A nanobody against an Acidobacteriota carrier domain-containing protein

Target, a carrier domain-containing protein from an Acidobacteriota bacterium: MSSIEMVEDIKRLIIELKPEVAGKVNDEARLQSEIGLTSVEIIDLVIAAEDEFEIEIPDDDTGELMDATVLDLALRVKSLISV

Starting nanobody, numbered sequentially along the chain: QVQLQESGGGLVMTGGSLRLSCAVSGRTGGVKTMAWFRQAPGKEREFVSGMTLKGGYTYSADSVKDRFTISRDKTKNTVYLQMNSLKPEDTAVYYCAAGLNKFLSIITLPENADYWGQGTQVTVSS

Predicted complex (target, then binder):
């Protein structure tokens, strides 16, 4: 799976969780400060990504991801996918 | 099918601590989220703290997030609420709740909880 495909999948998950932010979602947008996801919504996004890609995102990474960009999250998720 | 039993409530002075326990039994395989709620006299039941059973993600209401911690002992099927720095406004009946939905945002609303315990009284005196 390419990084481009992962970014599009992450965008889809965000929009599925919170459709009203669709116009704010782009690769460089920060999850909390720019897209406007709340802390619990970002946790739910992590849960959705774990289920979608069959991965486990470490608790330490979750804290770092609270105001990461869409691209940052996508690259982290891609790095956790098994070969 | 799922039974929840709270314990550990009681009378405590302001600034004190309590740990509540919620024993989870029955057909627990579908339970994905757990939460603590509380209800003071004349008020509506409000969310306190919740967690996912897979991954151990936690989320707490702003009013308690620096003082209360939810946790789980997987070997005992028991969920805990550690309450520190207690205040008189924390006085309430505390309820354990379980959800079949995996998302924390869902279990934060009492109408979305699938199972409830009977409650345990916490009284914080000055």
């Amino acid at each position: 799976m390419s990084s481009i495909e992962m970014v599009e999948d992450i965008k889809r998950l965000i929009i599925e969780l919170k459709p009203e932010v669709a116009g704010k979602v782009n690769d460089e947008a920060r999850l909390q400060s720019e897209i406007g996801l709340t802390s619990v919504e970002i946790i739910d996004l992590v849960i959705a990504a774990e289920d979608e890609f069959e991965i486990e995102i470490p608790d330490d990474d979750t804290g770092e991801l609270m105001d990461a960009t869409v691209l940052d999250l996508a690259l982290r998720v891609k790095s956790l996918i098994s070969v | 099918q799922v039974q929840l039993q709270e314990s550990g409530g009681g009378l405590v002075m302001t600034g004190g601590s309590l740990r509540l326990s919620c024993a989870v039994s029955g057909r627990t395989g579908g339970v994905k989220t757990m939460a603590w709620f509380r209800q003071a006299p004349g008020k509506e039941r409000e969310f306190v703290s919740g967690m996912t059973l897979k991954g151990g993600y936690t989320y707490s209401a702003d009013s308690v997030k620096d003082r209360f911690t939810i946790s789980r002992d997987k070997t005992k099927n028991t969920v805990y609420l550690q309450m520190n720095s207690l205040k008189p406004e924390d006085t309430a009946v505390y309820y354990c709740a379980a959800g079949l939905n995996k998302f924390l945002s869902i279990i934060t609303l009492p109408e979305n909880a699938d199972y409830w315990g009977q409650g345990t009284q916490v009284t914080v005196s000055s």

All structures and effects described here came from computational prediction, and none was confirmed by experiment.

The first round introduced p.Thr33Ser in the nanobody's CDR1, where the threonine had no steady contact with the target. The variant was superior to the starting design by the score and became the reference. Ser33 made no steady contact either, so the contacts did not explain the gain.

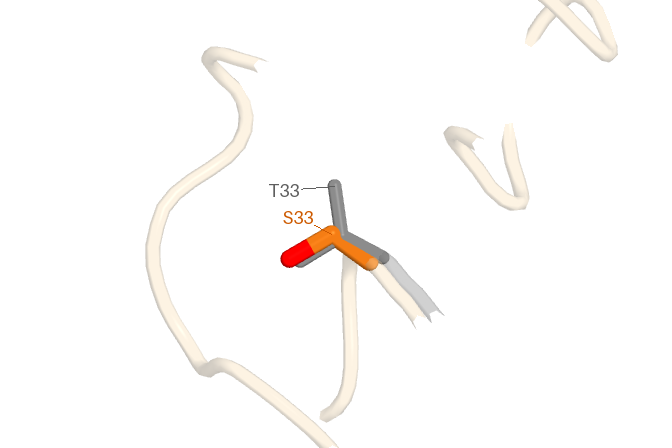
The p.Thr33Ser site, with no target residue near enough to draw; close-ups show old side chains in gray, new ones in orange and target residues in blue. Throughout, dashed lines are the polar contacts of just the one model drawn; the discussion ignores those that don't recur across predictions.

Round two combined p.Gly55Arg in CDR2 with p.Leu100Glu in CDR3. Gly55 had only grazed the target's Asp59, and Leu100 had no lasting partner. The pair was predicted to improve binding, and both mutations joined the reference. Arg55 formed salt bridges with target Glu50 and Glu56, lay against Glu56 and hydrogen-bonded to the backbone of target Ile57, while Glu100 made no steady contact. A long cationic side chain plausibly suited this acidic patch, although the round could not apportion the credit.

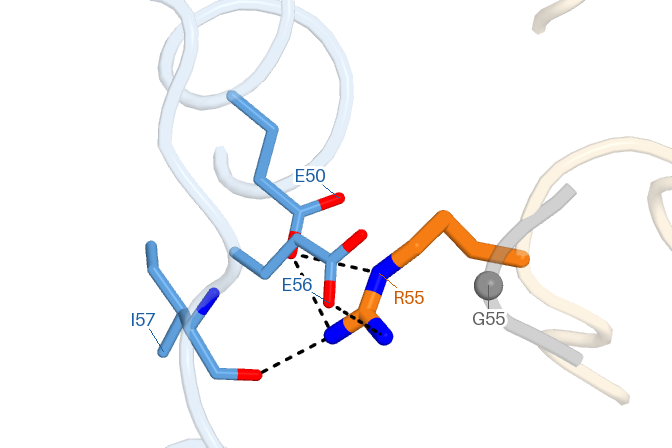
The p.Gly55Arg mutation with target Glu50, Glu56 and Ile57.

Round three paired p.Tyr57Asp in CDR2 with p.Lys102Arg in CDR3. The nanobody's Tyr57 had covered target Ile43, Val46, Ile47 and Glu50 and hydrogen-bonded to Glu50; Lys102 had rested on Ile47 and Asp51, forming a salt bridge with the latter. The variant was far inferior by the score and was dropped. It could not be placed confidently on the target. Aspartate may have sacrificed hydrophobic cover while bringing negative charge near Glu50, but the arginine could also have contributed.

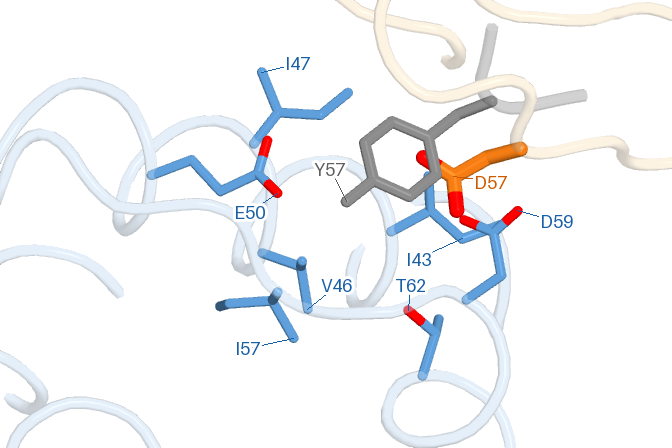
The p.Tyr57Asp mutation with target residues including Ile43, Val46, Ile47 and Glu50.

In round four, p.Tyr59Leu replaced a CDR2 ring that leaned on target Val40. Alongside it, p.Leu104Met replaced a CDR3 leucine that touched target Ile43 and hydrogen-bonded through its backbone to Asp44. Together they were predicted to destabilize the complex greatly, and the reference stood. No reliable binding mode emerged. Both new residues were hydrophobic, which suggested that nonpolar character alone was insufficient at one or both sites.

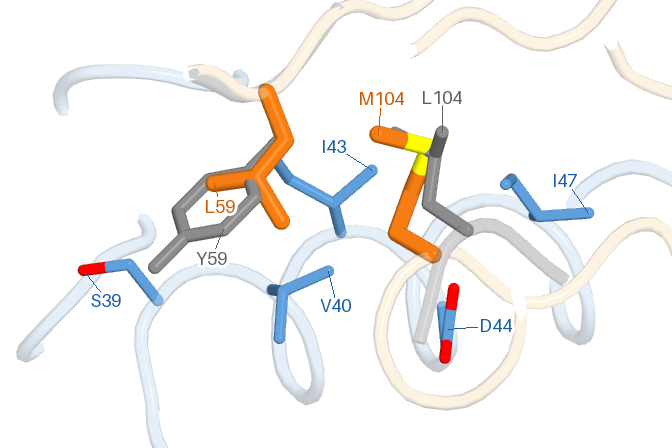
The p.Tyr59Leu and p.Leu104Met variant laid onto the reference pose, near target Val40, Ile43 and Asp44.

Round five tested p.Lys54Gln in CDR2 with p.Lys102His. Both lysines had formed salt bridges with target Asp51. Predicted binding was severely impaired, and neither mutation was kept. The model left the complex's arrangement uncertain. Glutamine is neutral and histidine mostly so, making lost charge pairing a likely cause, though neither lysine was tested separately.

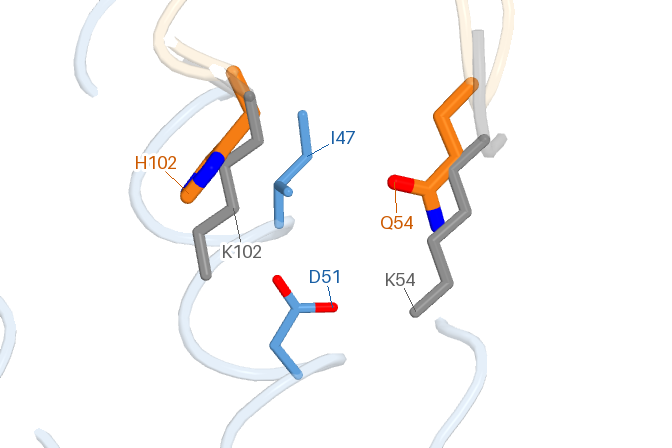
The p.Lys54Gln and p.Lys102His mutations with target Ile47 and Asp51.

Round six brought p.Tyr59Phe and p.Leu104Tyr to the residues that met target Val40 and Ile43, respectively. By the score, this design was far inferior to the reference and was set aside. Its position on the target was unresolved. The bulkier residue at 104 might have disturbed the backbone bond to Asp44, but the hydroxyl lost at 59 was another candidate.

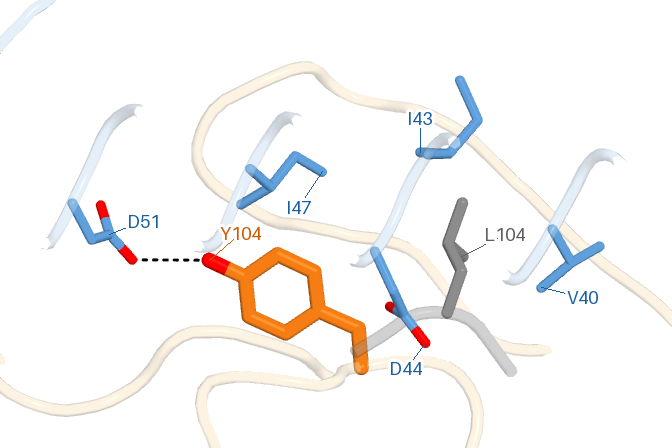
The p.Leu104Tyr mutation with target residues including Ile43, Asp44 and Ile47.

Round seven made p.Tyr57Ile alone, replacing the ring that spanned target Ile43, Val46, Ile47 and Glu50. It was predicted to destabilize the complex strongly and was not retained. No dependable pose was found. Isoleucine is hydrophobic but shorter and lacks a hydroxyl, so the site probably needed tyrosine's broad face, its hydrogen bond to Glu50, or both.

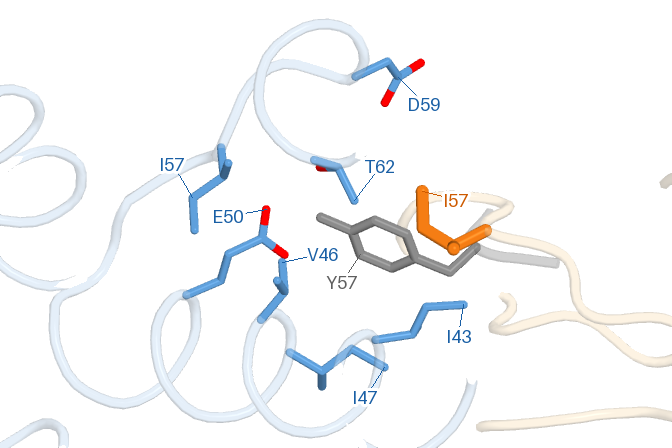
The p.Tyr57Ile variant superimposed on the reference pose, with target Ile43, Val46, Ile47 and Glu50.

Round eight altered CDR3 through p.Phe103Tyr and p.Ser105Gly. Phe103 had nestled against target Leu17, Asp44, Ile47 and Ala48. Ser105 had touched target Val40 and hydrogen-bonded to Asp44 through both backbone and side chain. The combination was predicted to impair binding greatly and was discarded. It gave no trustworthy complex. A hydroxyl added to a largely nonpolar site, or one removed from beside Asp44, could have been responsible.

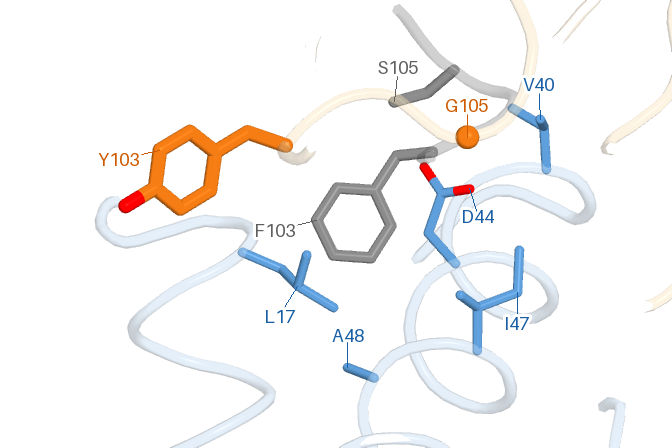
The p.Phe103Tyr and p.Ser105Gly variant on the reference pose, with target Leu17, Val40, Asp44, Ile47 and Ala48.

Round nine examined p.Tyr59Phe by itself, at the contact with target Val40. The variant proved far inferior by the score, leaving the reference unchanged. It lacked a credible pose, so this mutation could have sufficed for the loss in round six. Only a hydroxyl had been removed, and it had shown no hydrogen bond to the target; the contacts did not account for this sensitivity.

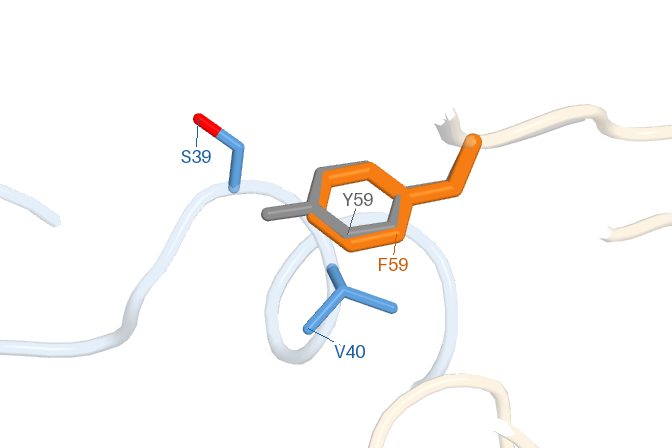
The p.Tyr59Phe variant laid onto the reference pose, beside target Ser39 and Val40.

In round ten, p.Tyr59Gly and p.Phe103Met replaced the ring on target Val40 and the ring among target Leu17, Asp44, Ile47 and Ala48. A large destabilization of the complex was predicted, and both were rejected. The nanobody had no well-defined placement. Losing two aromatic surfaces probably weakened packing, in unknown shares.

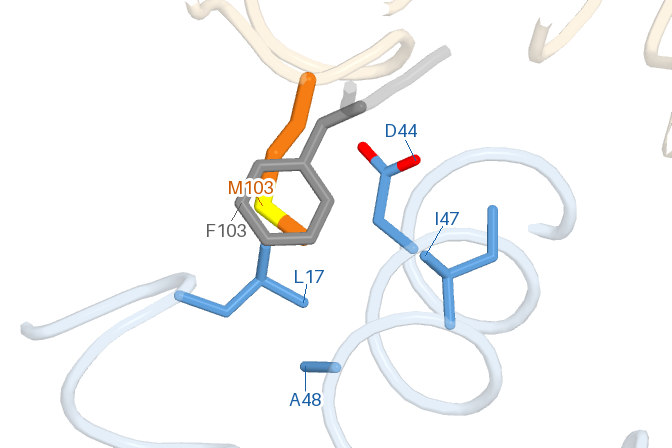
The p.Phe103Met mutation with target Leu17, Asp44, Ile47 and Ala48.

Round eleven joined p.Thr52Leu, at a CDR2 residue that just brushed target Ile47, to p.Phe103Leu, whose original ring also met Ile47. The pair was far inferior by the score and went no further. The modelled docking was unreliable. Leucine may have been too bulky at 52 or too small to replace the ring at 103.

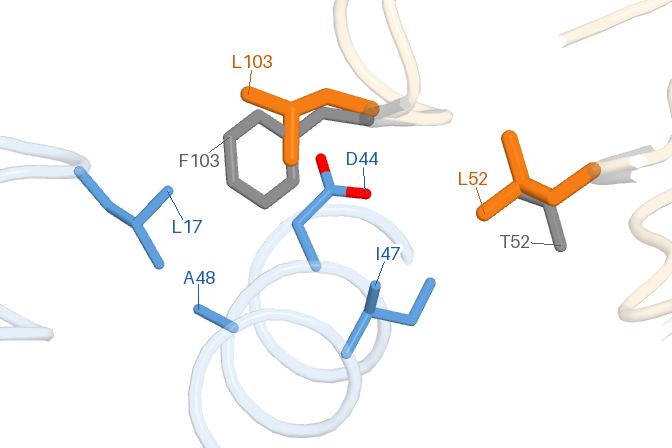
The p.Thr52Leu and p.Phe103Leu mutations with target Leu17, Asp44, Ile47 and Ala48.

Round twelve tried p.Thr52Pro alone at that marginal contact with target Ile47. It was predicted to impair binding substantially, and threonine stayed. Pro52 did pack against Ile47, and the nanobody's Arg55 gained a salt bridge with target Asp59, so the added contacts did not explain the outcome. Threonine may have supported a CDR2 conformation that proline could not.

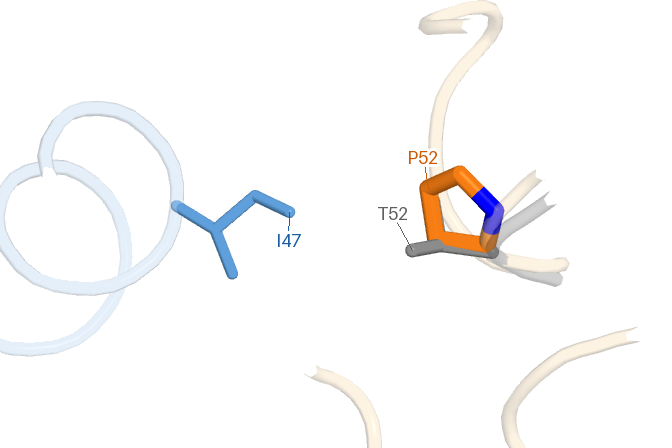
The p.Thr52Pro mutation beside target Ile47.

Round thirteen combined p.Tyr57Asn with p.Ser105Ala. The tyrosine had covered the target helix from Ile43 to Glu50, and the serine had bonded to target Asp44. The score placed the variant far below the reference, which was retained. No convincing pose remained. Asparagine, like aspartate and isoleucine, presumably covered less than the ring, although alanine's missing hydroxyl confounded that reading.

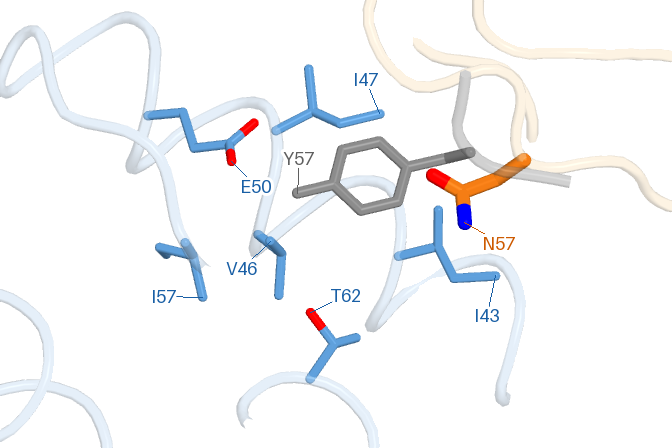
The p.Tyr57Asn mutation with target residues including Ile43, Val46, Ile47 and Glu50.

In round fourteen, p.Tyr59Met changed the residue lying on target Val40. The mutation was predicted to destabilize the complex severely and was abandoned. The binding geometry was again uncertain. With neither a flexible nonpolar chain nor phenylalanine serving as a substitute, the position appeared to depend on tyrosine for more than its visible contact.

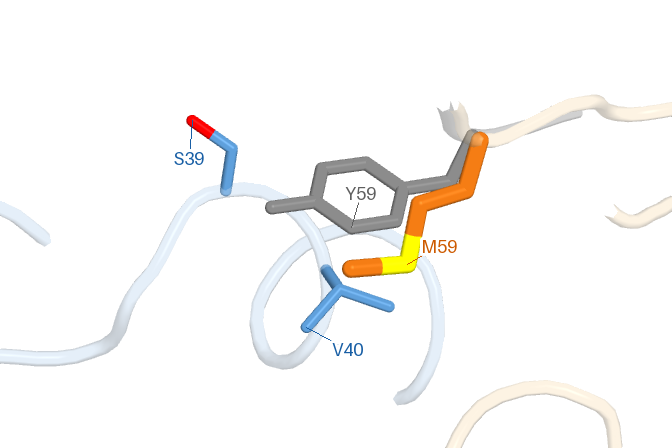
The p.Tyr59Met variant superimposed on the reference pose, with target Ser39 and Val40.

Round fifteen isolated p.Phe103Met, at the site formed by target Leu17, Asp44, Ile47 and Ala48. Binding was predicted to be greatly impaired, so phenylalanine remained. The variant could not be docked with confidence. The site probably favored a flat, rigid, wholly nonpolar ring, consistent with the paired rounds that had tried tyrosine and leucine.

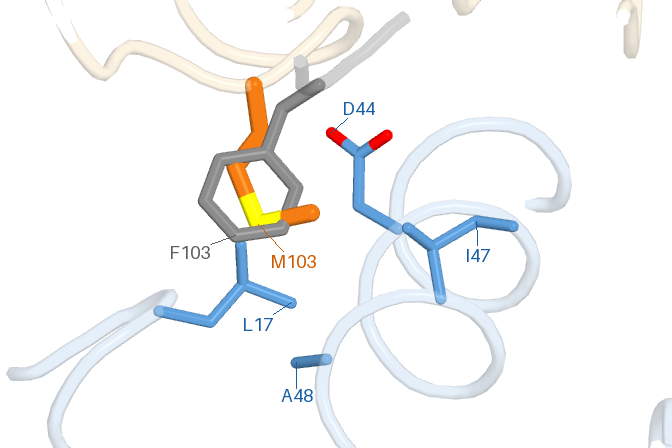
The single p.Phe103Met mutation among target Leu17, Asp44, Ile47 and Ala48.

Round sixteen made p.Arg55Ser, replacing the side chain that engaged target Glu50, Glu56 and the Ile57 backbone. The result was far inferior by the score, and arginine was kept. Ser55 offered a hydrogen bond to Glu50, and the nanobody's Tyr57 gained one to the backbone of target Ile57, but the salt bridges were gone. Neutral bonds apparently could not replace arginine's charge and reach, supporting its role in round two.

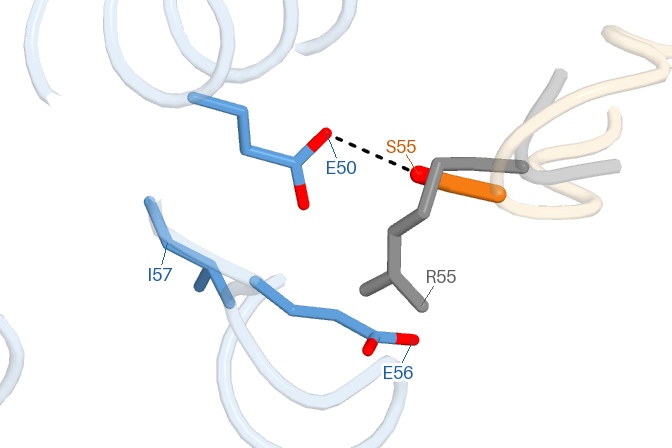
The p.Arg55Ser mutation with target Glu50, Glu56 and Ile57.

Round seventeen paired p.Phe103Arg with p.Leu104Val, at residues that had together contacted target Leu17, Ile43, Asp44, Ile47 and Ala48. They were predicted to destabilize the complex greatly and were not adopted. No secure pose resulted. Despite nearby Asp44, a charge probably suited the mostly nonpolar site at 103 poorly, and the shorter valine may also have lost packing.

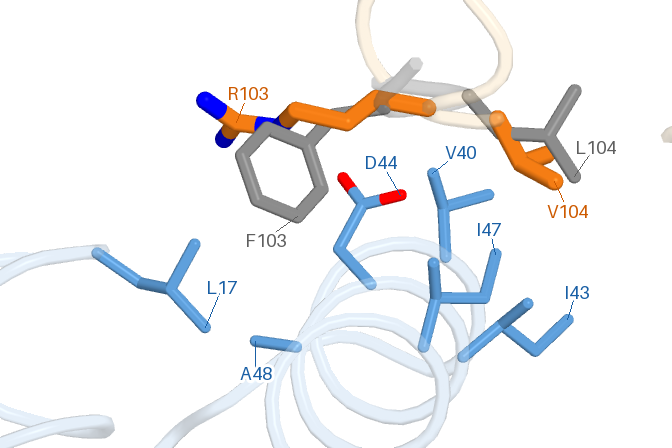
The p.Phe103Arg and p.Leu104Val mutations with target residues including Leu17, Ile43, Asp44 and Ile47.

The best design overall was the reference from round two, carrying p.Thr33Ser, p.Gly55Arg and p.Leu100Glu. It was far superior to the start by the score, with a confidently predicted interface.

Its sequence was: QVQLQESGGGLVMTGGSLRLSCAVSGRTGGVKSMAWFRQAPGKEREFVSGMTLKRGYTYSADSVKDRFTISRDKTKNTVYLQMNSLKPEDTAVYYCAAGENKFLSIITLPENADYWGQGTQVTVSS

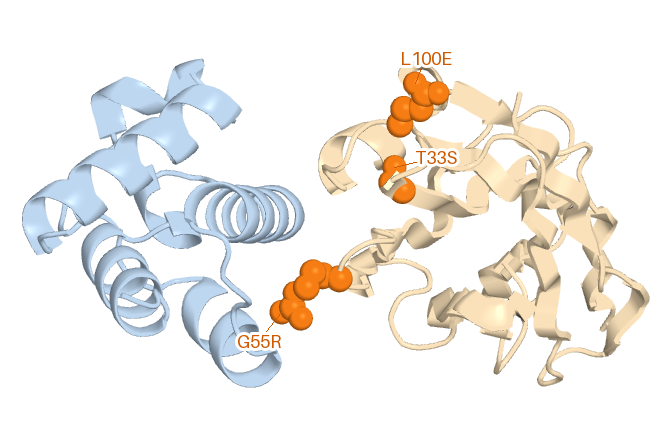
The final complex, with the target in pale blue, the nanobody in pale orange and side chains differing from the start as orange spheres.

The predictions favored aromatic cover for the target's hydrophobic helical face: Tyr57 over Ile43, Val46 and Ile47 with a hydrogen bond to Glu50, Phe103 against Leu17, Ile47 and Ala48, and Tyr59 on Val40. At the acidic rim they favored long positive side chains, with Arg55 reaching Glu50 and Glu56, and Lys54 and Lys102 meeting Asp51. The Leu104 backbone and Ser105 supplied hydrogen bonds to target Asp44. Support for the lysines, Leu104 and Ser105 was less direct, since they were changed only in pairs.

The changes to avoid, by these predictions, were exchanging the aromatic rings for smaller or flexible side chains, shortening and neutralizing Arg55, removing even the hydroxyl of Tyr59, and placing proline at nanobody position 52.